Student: The target is an acyl dehydratase from Stappia sp., possibly just one domain of it. Its sequence is: MTKPGTDWTPLGETRLDTGFARVSQFARALGQEERNAVPATFAATILSDPALTGPVLALAQARGAAVVHQAQEFRYHRDLKPDMRYEVKLEWLQEPGREDRVAVRGLVRDETGDLLQEFRADIVFFENRGTHDGTGAQG
The binder is a nanobody, numbered sequentially along the chain. The starting sequence is: QVQLVESGGGLVQPGGSLRLSCAASRSLSDFFIVGWYRQAPGKERESVASHGINDFIAYADSVKGRFTISRDNAKNTVYLQMNSLKPEDTAVYYCTTISLRSLRRSWGQGTQVTVSS

The predicted pose of the binder on its target:
Amino acid sequence: MTKPGTDWTPLGETRLDTGFARVSQFARALGQEERNAVPATFAATILSDPALTGPVLALAQARGAAVVHQAQEFRYHRDLKPDMRYEVKLEWLQEPGREDRVAVRGLVRDETGDLLQEFRADIVFFENRGTHDGTGAQG
Amino acid sequence: QVQLVESGGGLVQPGGSLRLSCAASRSLSDFFIVGWYRQAPGKERESVASHGINDFIAYADSVKGRFTISRDNAKNTVYLQMNSLKPEDTAVYYCTTISLRSLRRSWGQGTQVTVSS
């Protein structure tokens, strides 16, 4: 037995909205003008979704640690179409024996359940406590 | 070290209900994630339900609308209410936690759920 699907823990779900407003905002942030297609990297906007960032930041806070986004990987099986609302499942993985890191993945599916895109983000926690322990309710 | 003790498993007919309990030896506030996994004979262990920090809740597609995870912080107990049970739900169900500070995962010993007519 490798580490089967039981290693990935569901974090939640969100949506990836490819409506014109959302896609145009993304294109402008990249310094591009959006026209007739969803940019290939549009699913990267999920990395800033509170459904993902909330748990990561809470974990960092509890550990008194800085967060480093060490790596990410995207796999593109099919293009995203404009004016759609795609389901995104978010999952979390603790690497066995690695207490300083986690992985998060997102699975973007269409309404038939076909996997369109997926990503993995590897996050490392550094306990670099240069600050005093005088903030918050500490015992 | 976290100890997790499951209870509430058993034999039930299709359409029936069971409530699983998992008593933890530590405060539930110590965990990044608490949840339930299951493993049927000859199959991969799979996540069933997760209750994360900041109250994120997630379910496997196969159990959505039928299963409900909850927790009682005063009793350090996590629950899985299982309704409309199907033979496909037959498995050993494991309580699991991930420590907030260490990121270590802990497992209970599991409780058998059998759905059969």
Where on the target does it sit?

Tutor: On a mostly greasy patch with a charged rim. One target helix offers P50, A51, P55, A58, L59 and A62. Nearby strands add T9, P10, L11, G12 and W92. Around them lie the charged residues E13, K89 and E99.

Student: Are the contacts and rankings measured?

Tutor: No. Structures and binding effects alike are computed, and however plausible they look, they remain predictions. Each variant is compared with the baseline, the best design so far, and its mutations are kept only if it ranks higher.

Student: Start with S102L, in CDR3. The binder's S102 only grazes R63 and E99 on the target. What is the likely consequence for target engagement?

Tutor: Probably no real change, so the baseline stays. L102 now packs against the target's E99, but the binder's R101 loses its side-chain H-bond to the backbone of A62. Perhaps the two offset each other, since a greasy side chain gains little beside a charged one.

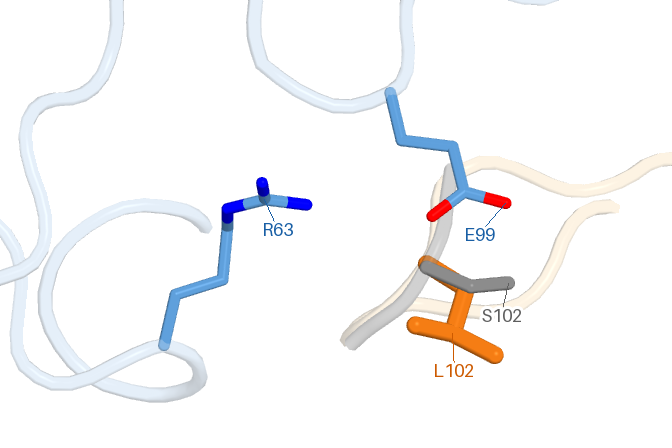
S102L beside the target's R63 and E99, with the old side chain in gray, the new one in orange and the target in blue. Here and below, any dashes link polar atoms that lie close in one sampled model; the discussion ignores those that don't recur across predictions.

Student: Next, L103V, also in CDR3. L103 packs on the target's L59, W92 and Q94. How does predicted affinity change?

Tutor: It falls. The model gives no trustworthy placement for V103, so its contacts can't be read. Valine is smaller than leucine, and probably fills the space beside L59 and W92 less well.

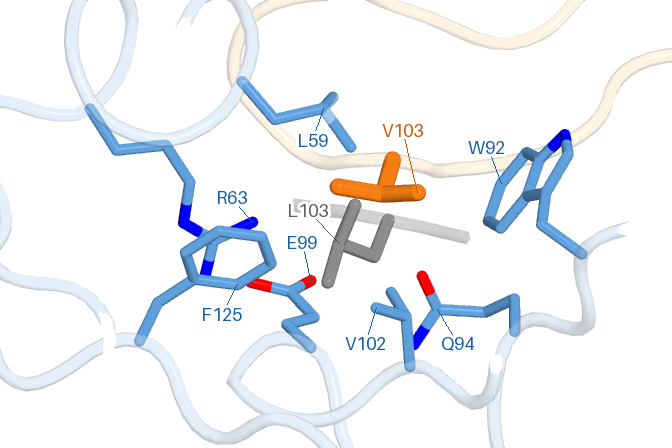
L103V, with the target's L59, W92 and Q94 among the residues drawn.

Student: Now a double variant in CDR2, F56L with I57P. F56 packs on the target's A51 and P55, while I57 barely reaches G12. How would you characterise the effect on binding?

Tutor: Unfavourable: binding is predicted to suffer. Neither new residue is placed reliably, so the contacts don't explain the drop, and the pair can't tell us which mutation is to blame.

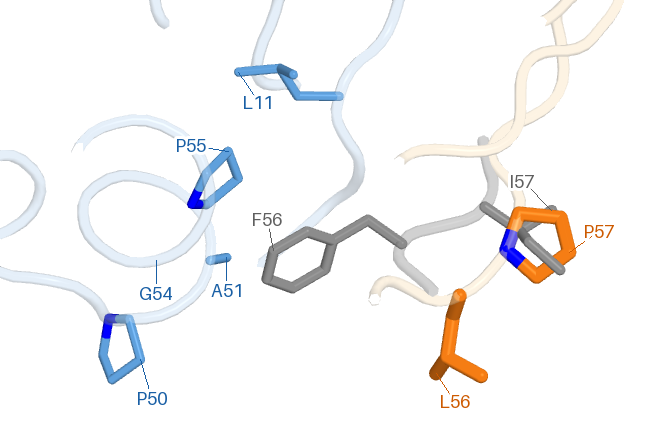
F56L and I57P laid onto the earlier design's pose, near the target's A51, G54 and P55.

Student: F32Y is in CDR1. F32 packs on the target's P55, L59 and W92. Is the variant an improvement or a regression over the baseline?

Tutor: A regression in the predictions, and a large one. Y32 has no dependable pose. Tyrosine is phenylalanine plus a hydroxyl, so the likely problem is a polar group placed among greasy residues.

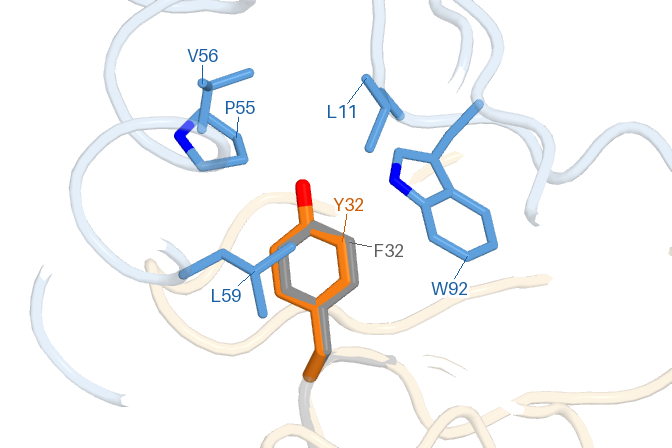
F32Y laid onto the earlier design's pose, facing the target's P55, L59 and W92.

Student: Another CDR2 pair: D55G with F56L. D55 has no steady target contact, and F56 packs on A51 and P55. Could this give the binder a tighter hold?

Tutor: Yes, a tighter hold is predicted, and both mutations enter the baseline. L56 now packs on the target's G12 and A51, G55 still touches nothing steadily, and the binder's I53 loses its packing on A58. The contact count hardly explains the gain. Glycine may let the loop settle differently, but the pair doesn't separate the two effects.

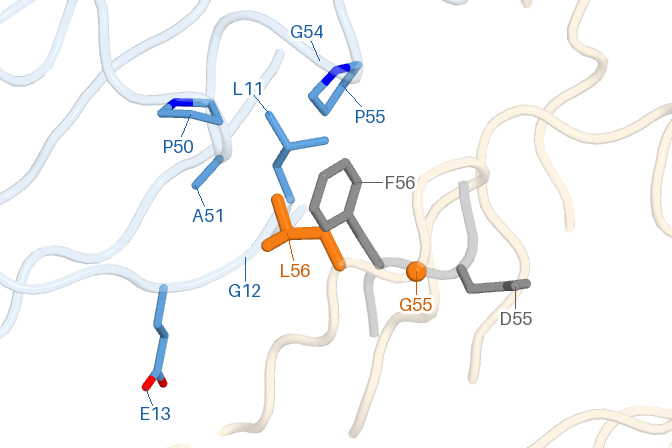
D55G and F56L, with the target's G12, A51 and P55 among the residues drawn.

Student: From that new baseline, take L100W in CDR3. L100 packs on the target's L59 and A62. Is it an upgrade?

Tutor: No, it's predicted to be a severe downgrade. W100 can't be placed with confidence. Tryptophan is much bulkier than leucine, and there is probably no room for it against this helix.

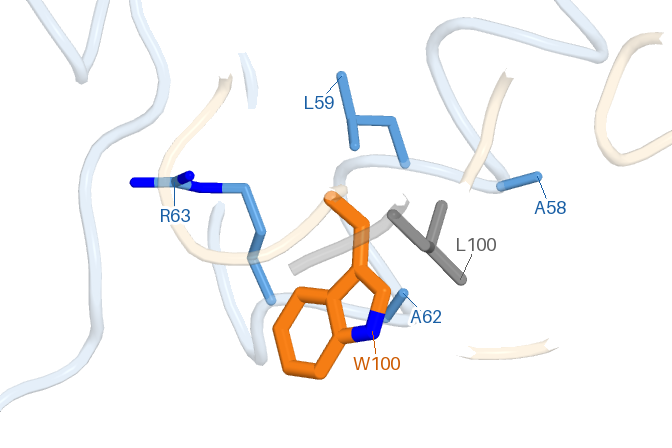
L100W beside the target's A58, L59, A62 and R63.

Student: S50D is in CDR2. The side chain of S50 H-bonds to the backbone of the target's P10 and also packs on P10. What should we expect for engagement?

Tutor: Probably weaker engagement. D50 only brushes T9 and P10, and the H-bond is gone. A likely reason is that a charged side chain is costlier to bury than serine's small, neutral one.

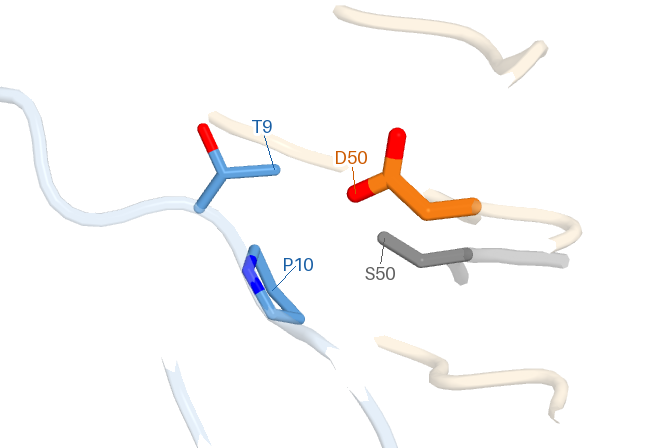
S50D next to the target's T9 and P10.

Student: Here's a pair across two loops: N54V in CDR2 and L103M in CDR3. N54 packs on the target's P55, and L103 on L59 and Q94. What happens to predicted affinity?

Tutor: It falls, even though the contacts look healthy. V54 still packs on P55, M103 reaches L59, W92 and Q94, and L56 gains P55. Meanwhile the binder's I33 and I98 both swap W92 for T9. Losing that greasy packing on W92 may matter, but the contacts don't settle it, nor which mutation is responsible.

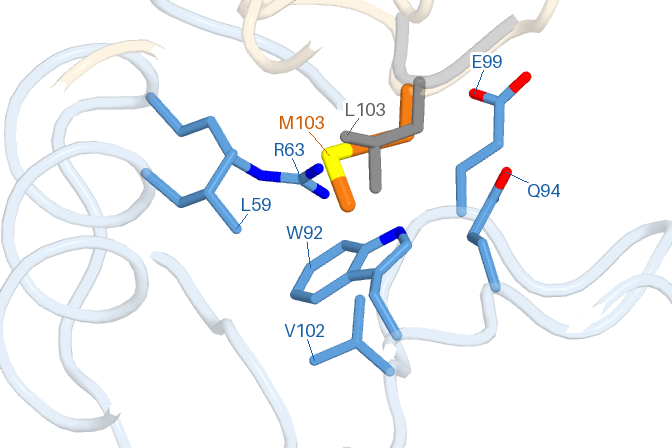
The L103M side of the N54V and L103M variant, near the target's L59, W92 and Q94.

Student: F32Y returns, now with N54S. In this baseline F32 packs on the target's L11, P55, L59 and W92, and N54 on P55. How would you characterise this one?

Tutor: Strongly unfavourable, by prediction. Neither Y32 nor S54 gets a reliable position. F32Y was also far worse alone, so the added hydroxyl is a reasonable suspect. The share due to N54S is unknown.

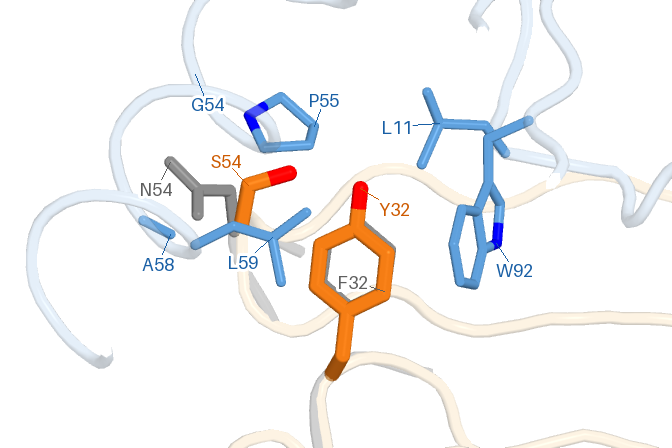
F32Y and N54S laid onto the earlier design's pose, near the target's L11, P55, L59 and W92.

Student: L103H puts a polar ring where L103 packs on the target's L59 and Q94. Improvement or regression?

Tutor: A regression, predicted to be large. H103 has no trustworthy pose. Histidine is more polar than leucine, so it probably suits the greasy surface of L59 poorly.

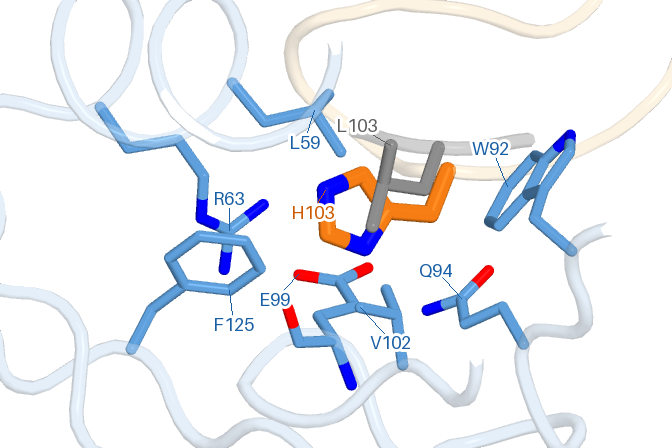
L103H laid onto the earlier design's pose, with the target's L59, W92 and Q94 among the residues drawn.

Student: Back to position 100 with L100P. L100 packs on L59 and A62. Could proline tighten the hold?

Tutor: No, the model expects a looser hold. P100 keeps A62 and makes a backbone H-bond to the target's R63, but loses L59. Elsewhere, Y37 gains an H-bond to T9 and L103 packs on E99, while K64 drops its salt bridge with E87. Proline is smaller than leucine, and the lost greasy contact with L59 may outweigh the gains.

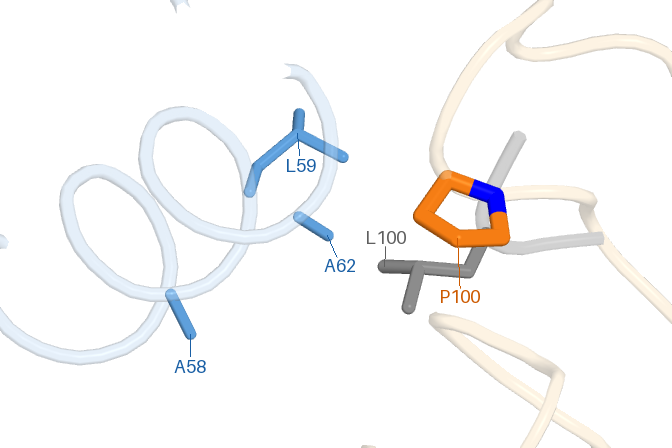
L100P against the target's A58, L59 and A62.

Student: Next come F32H in CDR1 and I98N in CDR3 together. F32 packs on the target's L11, P55, L59 and W92, and I98 on W92. Is that an upgrade?

Tutor: No, a steep downgrade is predicted, with neither new side chain placed reliably. Both mutations put polar groups where greasy ones sat, which probably hurts, though the pair doesn't divide the damage.

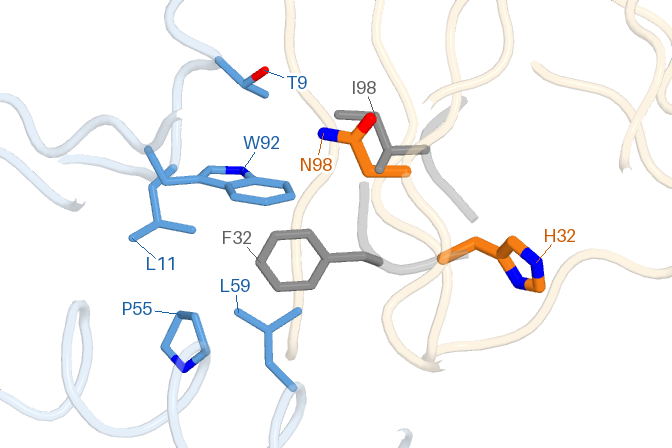
F32H and I98N, facing the target's L11, P55, L59 and W92.

Student: L56Y revisits CDR2. L56 packs on the target's G12 and A51. What is the likely consequence?

Tutor: Probably weaker engagement. Y56 packs on L11, G12 and E13 but gives up A51. Tyrosine is larger and more polar than leucine, so it likely shifts off the small helix residue.

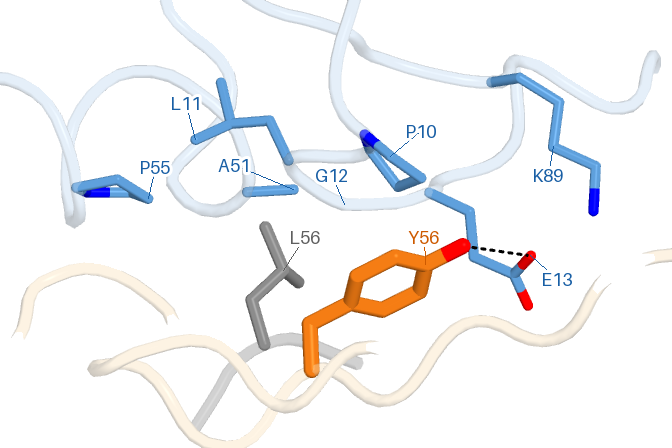
L56Y, with the target's L11, G12, E13 and A51 among the residues drawn.

Student: Two CDR3 arginines change at once: R104K and R105H. R104 forms a salt bridge with the target's E99, and R105 H-bonds to T9. How does predicted affinity respond?

Tutor: It falls. K104 keeps the salt bridge, as its positive charge would suggest, but H105 barely meets T9. I98 gains packing on T9. The lost H-bond may contribute, yet the two mutations aren't separated.

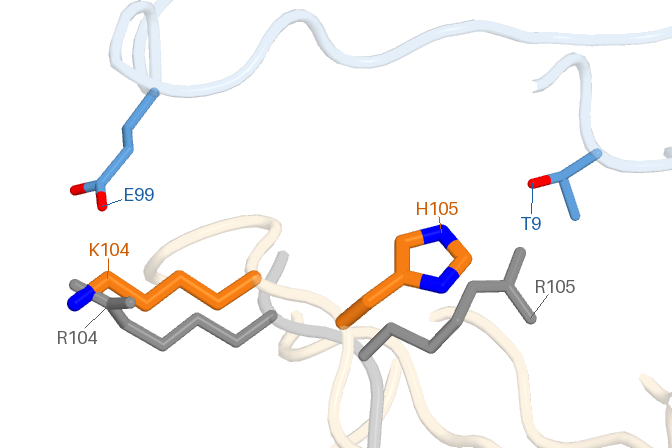
R104K and R105H near the target's T9 and E99.

Student: L56I is a subtle one: same atoms, different branching. L56 still packs on G12 and A51. What is its effect?

Tutor: Unfavourable, and by a wide predicted margin. I56 has no dependable pose. Isoleucine is as greasy as leucine, so greasiness alone isn't enough here; the side chain's shape probably matters.

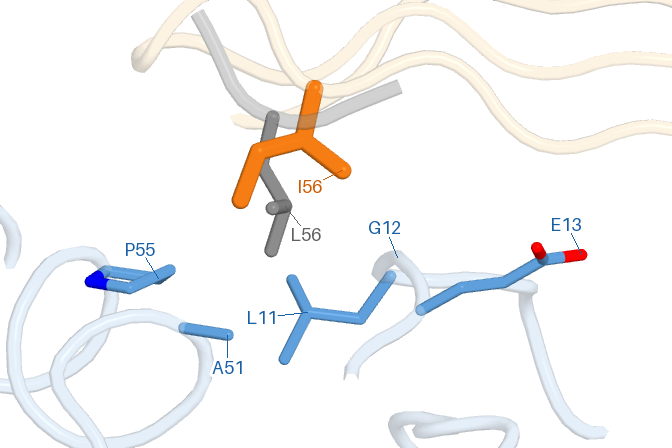
L56I, with the target's G12, A51 and P55 among the residues drawn.

Student: I57P now comes alone, on the baseline that carries D55G and F56L. I57 barely touches the target's G12 and E13. Improvement or regression?

Tutor: An improvement, predicted to be large, so I57P joins the baseline. P57 touches the target as lightly as before, but its surroundings change. G52 forms a backbone-to-backbone H-bond with L11, Y59 makes a backbone H-bond to K89, and I53 packs on A58. L56 loses G12, and R105 loses its H-bond to T9. Proline is rigid, so it may steady the loop.

Student: But F56L with I57P ranked below the start earlier.

Tutor: Yes, and that variant differs from this one only by D55G. In this setting, then, G55 makes the difference in the predictions, perhaps through its flexibility or the loss of a charge.

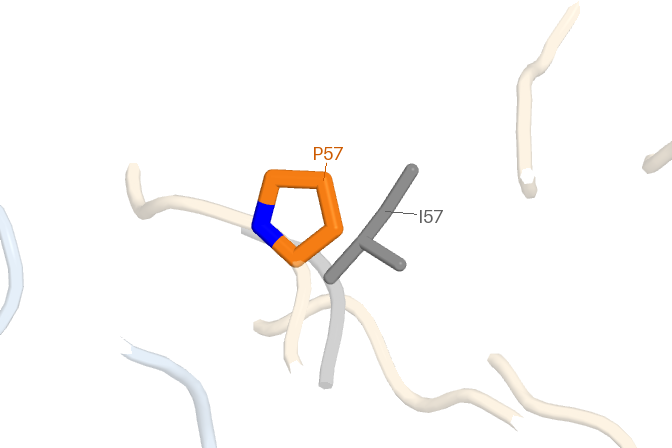
I57P in CDR2, where no target residue is close enough to be drawn.

Student: Last in CDR2, G52P. G52 holds the target's L11 by that backbone-to-backbone H-bond. Could proline give a tighter hold?

Tutor: Yes, a tighter hold is predicted, and G52P is kept. The backbone bond is replaced by packing on L11, G12 and P55, while S50's side chain H-bonds to the backbones of P10 and L11. Proline offers a greasy surface that glycine lacks, which probably suits these neighbours.

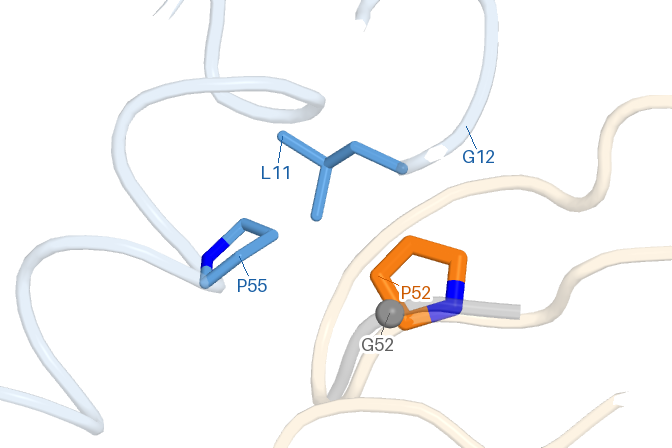
G52P against the target's L11, G12 and P55.

Student: So which design finishes on top?

Tutor: The one carrying G52P, D55G, F56L and I57P, predicted to be far better than the start. Its sequence is: QVQLVESGGGLVQPGGSLRLSCAASRSLSDFFIVGWYRQAPGKERESVASHPINGLPAYADSVKGRFTISRDNAKNTVYLQMNSLKPEDTAVYYCTTISLRSLRRSWGQGTQVTVSS

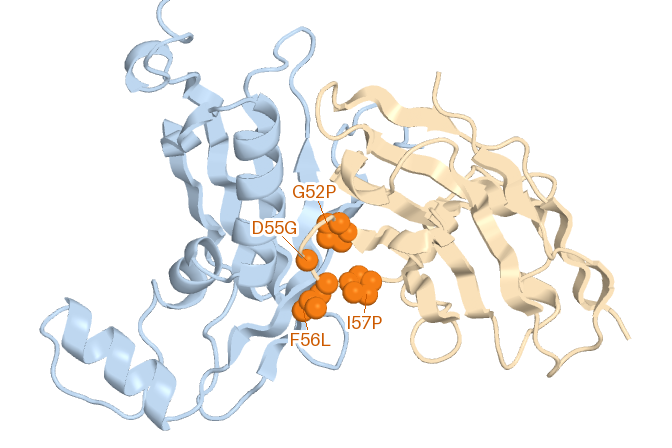
The whole final complex, with the target in pale blue, the binder in pale orange and the side chains that differ from the start as orange spheres.

Student: What does this target want from a binder?

Tutor: The predictions favor greasy side chains of the right shape over the helix and W92. Keep phenylalanine at 32: tyrosine alone is far worse, and histidine fails in a pair. Keep leucine at 100 and 103, where every replacement tried ranks lower, although methionine at 103 was tested only alongside N54V. At 56, leucine beats tyrosine and isoleucine once G55 is present.

Student: And the rest of CDR2?

Tutor: It favors P52, G55 and P57 together, with a small, neutral serine at 50 to H-bond to the target's backbone. I57P looks helpful only with G55 in place.

Student: What about charges?

Tutor: In the final model, K64 pairs with the target's E13 and E87, and D61 with K89, so matching the rim's charges seems sensible, though neither position was varied. R105's H-bond to T9 looks dispensable, since the design improved without it. Positions 54 and 98 changed only in pairs, so their roles stay open. Above all, avoid polar or oversized groups against the greasy centre.